Substitutions in a nanobody directed at a MliC family protein

The target was a protein from Ahrensia kielensis belonging to the MliC family, which is known for its lysozyme inhibitors. The site lay across several strands and their adjoining loops, and the binder was a nanobody of 125 residues.

Target sequence: MINQLPKIAYTAAMLGVLAGCESIDQEPSNARQFAQTTSVKIYKYTCNEGIPLTLRFEETGGNSFVTWTHDGFSGARLPQVRSGSGSRYAANGYEIHSKGNSVYLNLRGIVDNCRR

Starting nanobody: EVQLVESGGGLVQPGGSLRLSCAASGVTSSNSAMGWFRQAPGKGREFVATHRTLLGRGRTNYADSVKGRFTISRDNAGNSVYLQMNSLRAEDTAVYYCLFVEIPLGGDAELPAYWGQGTQVTVSS

This is the structural model for those sequences.
């Protein structure tokens, strides 16, 4: 049992692994980061003339957003806004309104109706 | 940069036909949509029809109220759009606005949108 103490002390001195201690300091930061959850749901729809629509719904920290791809092009992420029914996302002349299996979109004048 | 000039509006009897034209100038992109919205007195601007070209693919879409009566077409260069309006009804009376939307590749940019000054269509006996 005598041989263990000198080697352990020697190993502890080599743990001038201040990097190891810095890894421990990251735990509170990681805990705060992990307390903020992100939920993502992806739905695919068929629009007029068979045009594909993909909607990526994201919820982060109590805020809801959608990212969209319509016939292979995408635009800016849209924040959720108030609506009487369904889920409505709008900014800067863009609008996506999801209700049940149906979606209405207006992308600065490009209008479509889609369903899944 | 993009400027739009509508033409072809006028007075027509119910059941008649009109053809609207819209010419775009200053166009720099082959990926774009052109189309028509309309606004009747006391109402908001409502979608009528669009023609979109993306990566060489053309797509059309119509409001339910005009399907089977209106036909949108676009010239080969993509700088002019036409709306053939048949079987016109009193409820089609409105100012018709041309729309041009540029579709930049890359995903995160706003789609630049340009509107014409409008052309009056009146359907009255």
């Amino acid at each position: 049992m005598i041989n263990q103490l000198p080697k352990i002390a020697y190993t502890a001195a080599m743990l001038g692994v201040l990097a190891g201690c810095e890894s421990i300091d990251q735990e509170p930061s990681n805990a705060r980061q992990f307390a903020q959850t992100t939920s993502v749901k992806i739905y695919k729809y068929t629009c007029n003339e068979g045009i594909p629509l993909t909607l990526r719904f994201e919820e982060t920290g109590g805020n809801s957003f959608v990212t969209w791809t319509h016939d292979g092009f995408s635009g800016a992420r849209l924040p959720q806004v108030r609506s009487g029914s369904g889920s409505r996302y709008a900014a800067n002349g863009y609008e996506i309104h999801s209700k049940g299996n149906s979606v209405y979109l207006n992308l600065r004048g490009i209008v479509d109706n889609c369903r899944r | 940069e993009v400027q739009l000039v509508e033409s072809g509006g006028g007075l027509v009897q119910p059941g008649g036909s009109l053809r609207l034209s819209c010419a775009a100038s200053g166009v720099t992109s082959s990926n774009s949509a052109m189309g028509w919205f309309r606004q009747a007195p006391g109402k908001g601007r409502e979608f009528v029809a669009t023609h979109r070209t993306l990566l060489g693919r053309g797509r059309t879409n119509y409001a339910d109220s005009v399907k089977g009566r209106f036909t949108i077409s676009r010239d080969n260069a993509g700088n002019s759009v036409y709306l053939q309006m048949n079987s016109l009804r009193a409820e089609d009376t409105a100012v018709y606005y041309c729309l041009f939307v540029e579709i930049p590749l890359g995903g995160d940019a706003e789609l630049p949108a340009y509107w014409g000054q409008g052309t009056q269509v009146t359907v009255s006996s």

All structures and binding effects described here, however plausible, were predicted rather than measured. Numbering runs sequentially along each chain, without an antibody scheme, and every substitution was in the binder.

At the start, the binder's CDR2 loop faced the target's acidic Glu49 and Asp71, while CDR3 met the target's Phe73, Tyr94, Arg108, Gly109 and Ile110. The binder's framework added contacts with target Asn48, Glu49, Gly109 and Val111.

The first step combined Arg52Ser in CDR2 with Asp108Pro in CDR3, and predicted binding stayed about level. Binder Arg52 had formed a hydrogen bond to target His70 and a salt bridge with Asp71, whereas serine kept no steady contact. Proline settled against target Gly75 and Ala76, which aspartate had only grazed. Either the salt bridge was dispensable or the changes offset each other. The starting design was retained.

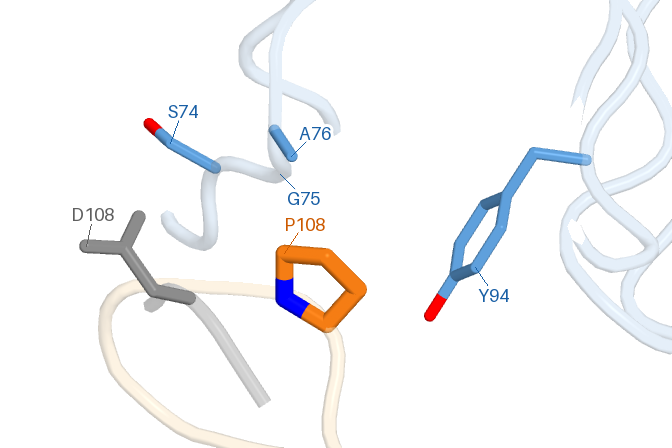
Asp108Pro near target Ser74, Gly75, Ala76 and Tyr94, with the old binder laid onto the new pose, the old side chain gray, the new one orange and target residues blue. In every panel, a dashed line is a polar contact in that particular model; some don't hold up in repeat predictions, and the text doesn't count them.

Carrying Ile103Phe and Leu111Val in CDR3, the nanobody was predicted to be a weaker binder than the best design so far. Binder Ile103 had rested on target Phe73 and Ile110. Binder Leu111 had lain against target Phe73 and Tyr94, its backbone hydrogen-bonded to Tyr94 and Arg108. The variant could not be placed reliably, so added bulk at 103 and shorter reach at 111 were both possible causes.

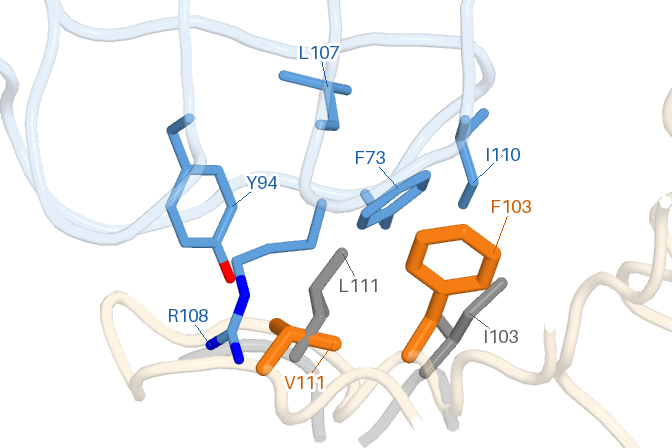
Leu111Val and Ile103Phe, laid onto the earlier design's pose, near target Phe73, Tyr94, Leu107, Arg108 and Ile110.

What Val101Met in CDR3 did to predicted binding was to reduce it. The valine had sat against target Ile110, and with methionine no dependable pose emerged. Both side chains are hydrophobic, which suggested that this spot called for a compact shape as well.

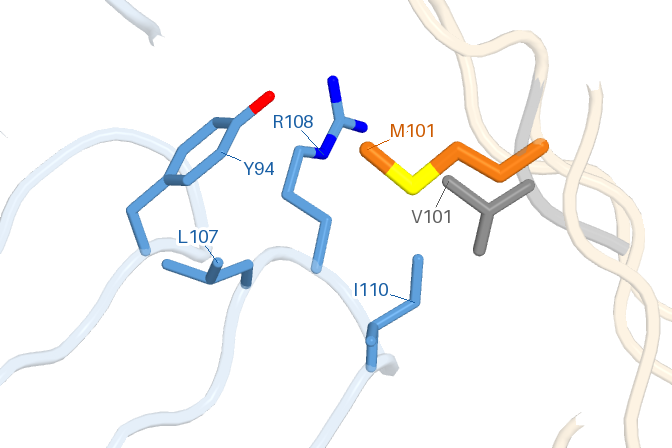
Val101Met beside target Tyr94, Leu107, Arg108 and Ile110.

The Ala33Val and Leu111Phe substitutions severely compromised computed affinity. Binder Ala33, in CDR1, had touched target Ile110, and binder Leu111 had fitted against the target's aromatic Phe73 and Tyr94. Both replacements added bulk and may have crowded the interface, but the pose was too uncertain to show this.

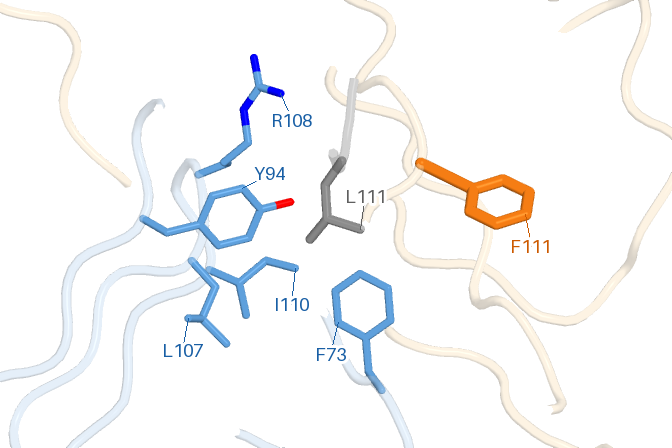
Leu111Phe among target Phe73, Tyr94, Leu107, Arg108 and Ile110.

For Asp108His, the predicted verdict was beneficial. The aspartate had brushed target Ser74, Gly75 and Ala76, and histidine brushed only Ser74, while binder Phe37 gained a contact with target Val111. These small shifts did not clearly explain the gain. This variant became the best design so far.

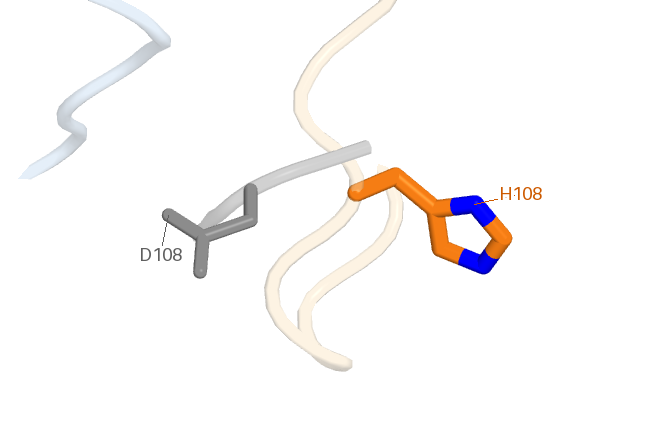
Asp108His, with the old binder laid onto the new pose and no target residue close enough to be drawn.

Given Leu54Asp in CDR2 and Leu99Arg in CDR3, predicted binding dropped steeply. The leucines had lain against target Asp71 and Gly109, respectively, and the variant had no trustworthy pose. An aspartate at 54 might have been repelled by target Asp71, and an arginine at 99 would have brought charge to a nonpolar contact. Either could have accounted for the loss.

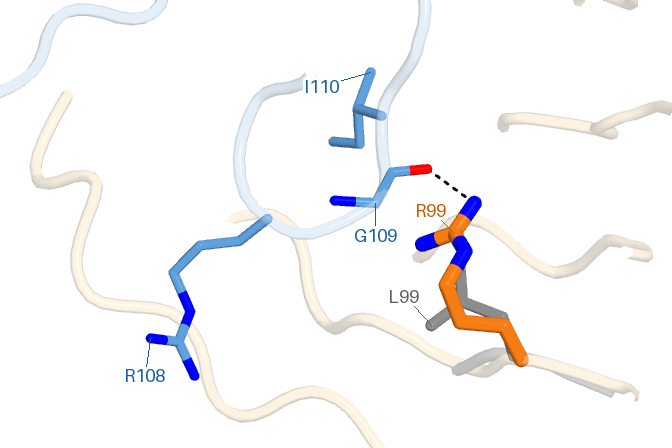
Leu99Arg near target Arg108, Gly109 and Ile110.

With Leu99Ile alone, the nanobody was expected to bind more weakly than the best design so far. Isoleucine still touched target Gly109, so the contacts offered no explanation. Glycine exposes the backbone to close packing, and leucine, which branches farther from its own main chain, may have fitted that surface better.

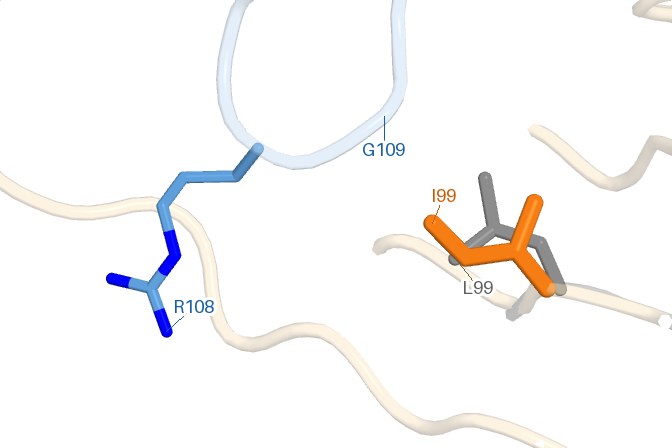
Leu99Ile beside target Arg108 and Gly109.

The modelled effect of Leu111Tyr was a large reduction in binding. In the best design so far, the leucine lay against target Phe73 and Arg108, with backbone hydrogen bonds to Tyr94 and Arg108. Tyrosine left the pose unresolved. Because this substitution stood alone, it implicated position 111 directly, suggesting that a rigid ring fitted poorly there, as the earlier phenylalanine variant had hinted.

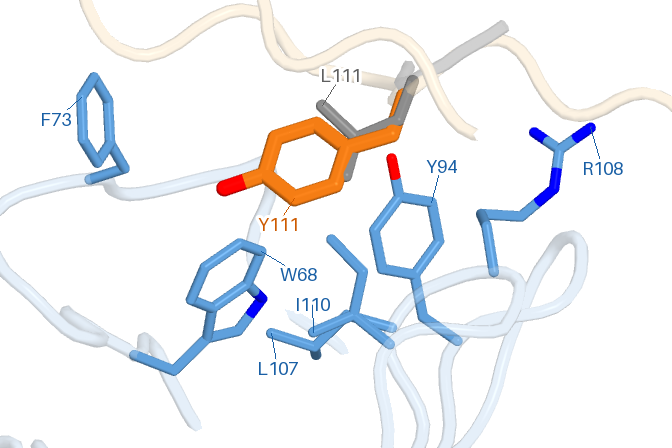
Leu111Tyr among target Trp68, Phe73, Tyr94, Leu107, Arg108 and Ile110.

Together, Leu99Thr and Ala109Ile in CDR3 lowered predicted affinity. The smaller threonine lost steady contact with target Gly109, although binder Val101 now reached that residue. Binder position 109 exchanged a backbone hydrogen bond to target Tyr94 for one to the backbone of Ser74. The loss was consistent with a preference for leucine at 99, but the altered loop contacts could also have contributed.

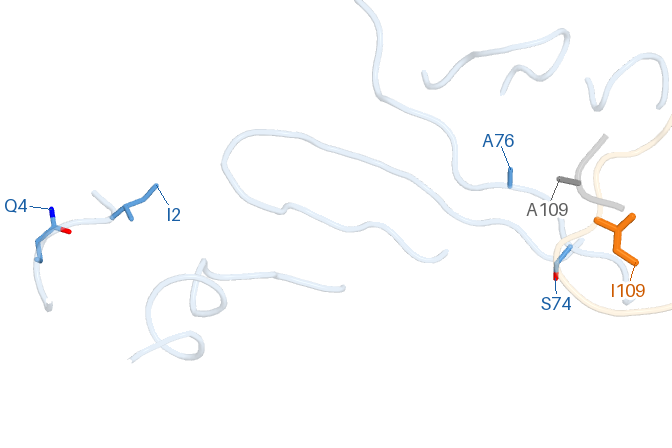
Ala109Ile near target Ile2, Gln4, Ser74 and Ala76.

The next step, Arg59His in CDR2, was computed to be beneficial. Arginine had touched target Ile51 and formed a salt bridge with Asp71. Histidine kept the Ile51 contact but lay against target Glu49 and hydrogen-bonded to it. The compact polar ring apparently suited this spot better, perhaps because binder Arg52 and Arg57 already supplied positive charge to target Asp71. The substitution was carried forward.

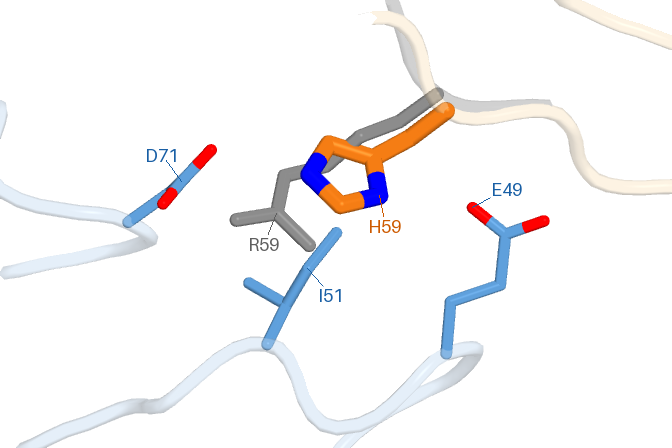
Arg59His beside target Glu49, Ile51 and Asp71.

Predicted binding rose with Glu102Arg and Glu110Asp in CDR3. Neither residue at binder position 102 made steady contact with the target. At 110, the shorter aspartate preserved the salt bridge to target Arg108 and added a hydrogen bond to Tyr94. That bond offered a plausible explanation, though the charge reversal at 102 could have acted indirectly. Both substitutions were kept.

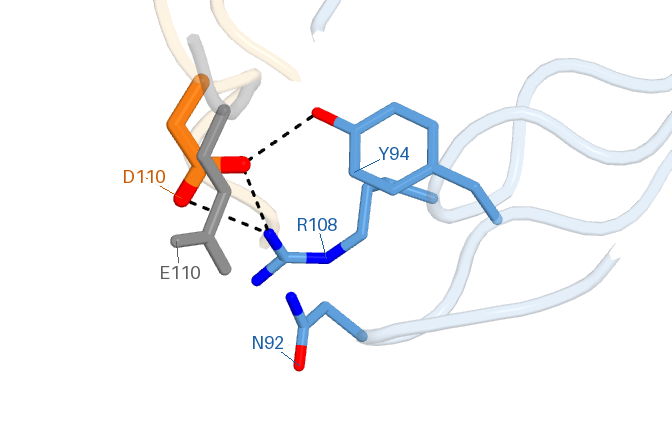
Glu110Asp with target Asn92, Tyr94 and Arg108.

Carrying Ala109Leu and Asp110Glu, the nanobody was probably a weaker binder than the best design so far, according to the prediction. The restored glutamate still paired with target Arg108, but its hydrogen bond went to Asn92 instead of Tyr94. Leucine at 109, like alanine, only skimmed the target. This again pointed toward the shorter acid at 110, without isolating its effect.

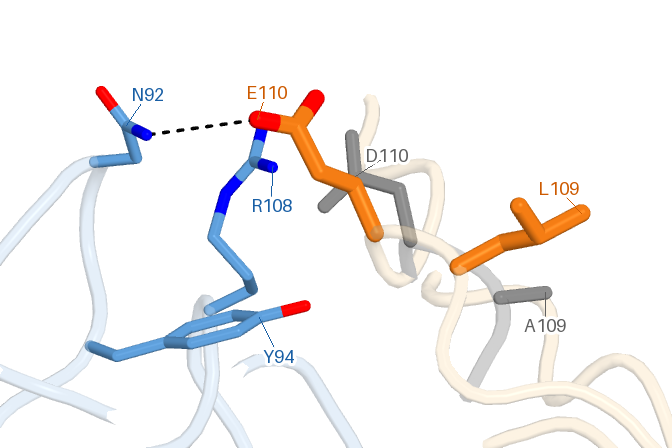
Asp110Glu and Ala109Leu near target Asn92, Tyr94 and Arg108.

What Val101Tyr and Ile103Trp did to computed binding was to reduce it sharply. The binder's valine and isoleucine had both leaned on target Ile110, and the isoleucine on Phe73 as well. No credible pose was found with the replacements. Two large rings were probably more than this closely packed patch could accommodate.

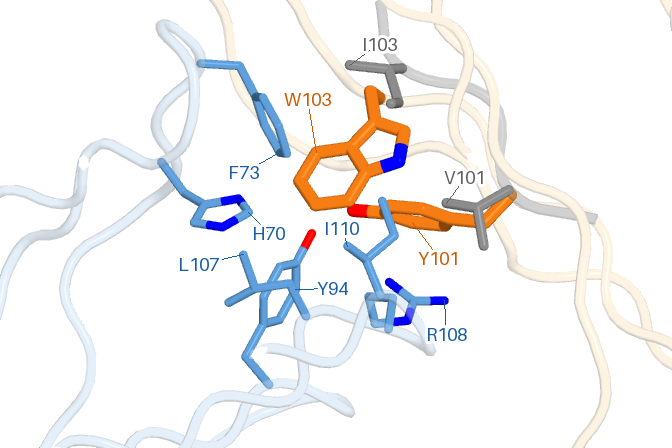
Ile103Trp and Val101Tyr, laid onto the earlier design's pose, near target His70, Phe73, Tyr94, Leu107, Arg108 and Ile110.

Arg52Thr, paired with Gly107Leu in CDR3, left predicted affinity essentially unchanged. Threonine gave up the arginine's bonds to target His70 and Asp71, while binder His59 switched its hydrogen bond from target Glu49 to Asp71, possibly compensating. Binder position 107 only grazed target Ser74 before and after. Arg52 again appeared replaceable, but neither substitution was kept.

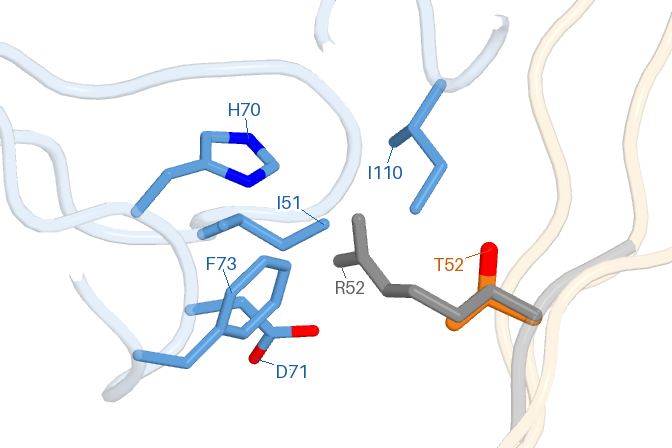
Arg52Thr near target Ile51, His70, Asp71, Phe73 and Ile110.

For His59Arg with Val101Ile, the computed verdict was strongly detrimental. Arginine regained its salt bridge with target Asp71 but lost the histidine's contacts with Glu49. Isoleucine touched target Gly109 as well as Ile110. Undoing an earlier gain probably explained part of the decline, and the larger residue at 101 may have added to it despite its extra contact.

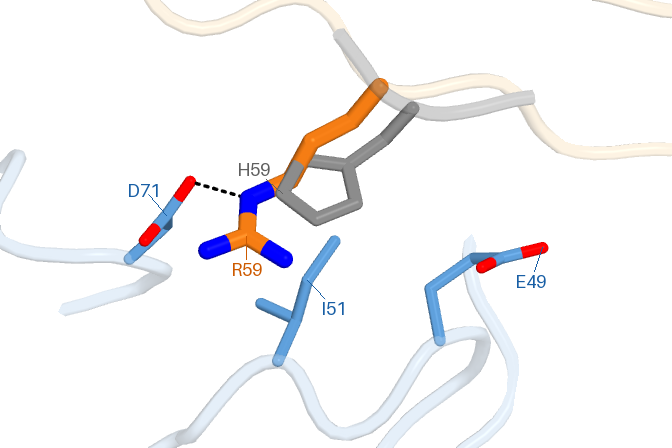
His59Arg beside target Glu49, Ile51 and Asp71.

Given Arg52Gln and Leu111Met, predicted binding rose. Glutamine replaced the arginine's interactions with a hydrogen bond to target Asp71. Methionine kept the leucine's contacts with target Phe73, Tyr94 and Leu107, traded packing on Arg108 for Ile110, and regained a backbone hydrogen bond to Arg108. Binder Arg57 also bonded to the backbone of target Asp71, and binder Val101 reached target Arg108. A flexible, unbranched chain may have fitted at 111 where rings had not, although the credit could not be divided. Both substitutions were carried forward.

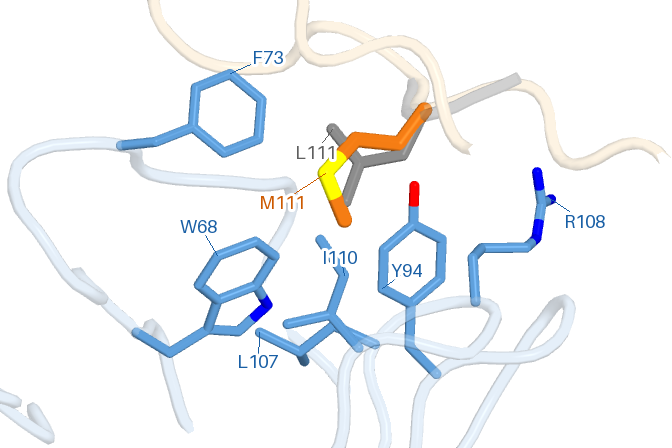
Leu111Met among target Trp68, Phe73, Tyr94, Leu107, Arg108 and Ile110.

With Arg57His in CDR2 and Ile103Leu, the nanobody was expected to bind far more weakly than the best design so far. Binder Arg57 had provided the remaining salt bridge to target Asp71, which a shorter, mostly neutral histidine was unlikely to preserve. Leucine changed the branching of the side chain that met target Phe73 and Ile110. Without a reliable pose, either remained a possible cause.

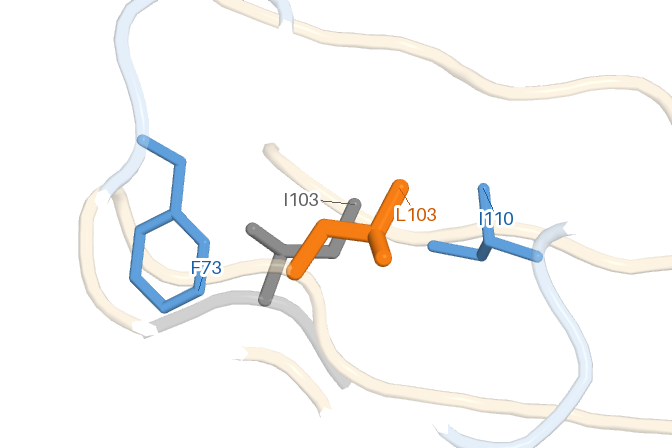
Ile103Leu, laid onto the earlier design's pose, beside target Phe73 and Ile110.

The modelled effect of Leu54Val with Gly107Leu was to improve binding. Valine stayed against target Asp71 and also reached Phe73, while binder Met111 lost its contact with target Ile110. The new leucine at binder position 107 made no steady contact. Valine's packing seemed the likelier source of the gain, though replacing a glycine could also have stiffened CDR3. Both substitutions were kept.

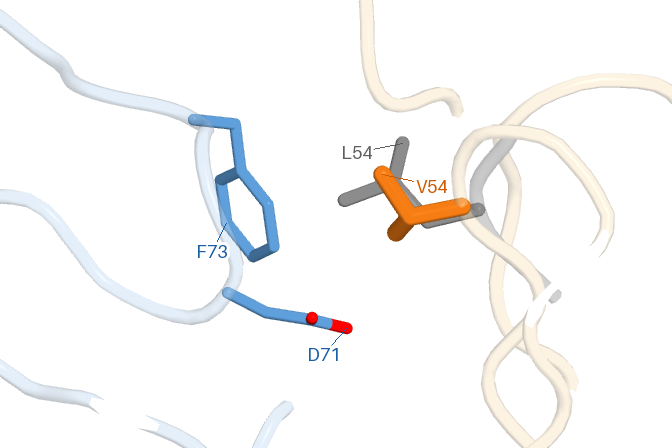
Leu54Val against target Asp71 and Phe73.

This variant was the best design overall, predicted to bind far better than the starting nanobody and with a confidently modelled interface. It carried Arg52Gln, Leu54Val, Arg59His, Glu102Arg, Gly107Leu, Asp108His, Glu110Asp and Leu111Met. In its complex, binder His108 hydrogen-bonded to the backbone of target Gly75, and binder Met111 also reached target Trp68.

Final nanobody: EVQLVESGGGLVQPGGSLRLSCAASGVTSSNSAMGWFRQAPGKGREFVATHQTVLGRGHTNYADSVKGRFTISRDNAGNSVYLQMNSLRAEDTAVYYCLFVRIPLGLHADMPAYWGQGTQVTVSS

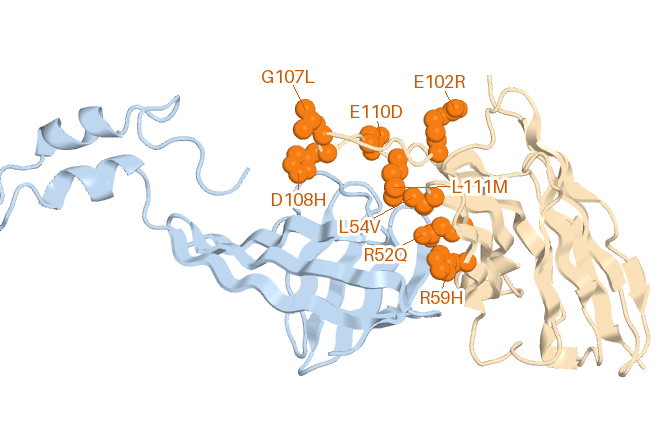
The whole final complex, with the target pale blue, the binder pale orange and the side chains that differ from the start as orange spheres.

Against the target's hydrophobic patch around Phe73, Tyr94, Leu107, Gly109 and Ile110, the predictions favored closely fitting nonaromatic side chains: binder Ala33, Leu99, Val101 and Ile103, with a flexible methionine at 111. Around the target's acidic Glu49 and Asp71, they favored hydrogen-bonding Gln52 and His59 on the binder, with Arg57 retained for a salt bridge and a small hydrophobic Val54 alongside. Binder Asp110 suited target Arg108 and Tyr94, and histidine was preferred to aspartate at binder position 108. Framework contacts from Phe37, Phe47, Thr60 and Asn61 were present in both the first and final designs but were never varied.

The predictions argued against aromatic rings at binder positions 101, 103 and 111, added charge at 54 and 99, and a return to arginine at 59, though many of these were tested only in pairs. Even the modest changes Leu99Ile and Val101Met lowered computed binding, so at this site the shape of a side chain appeared to matter as much as its chemical class.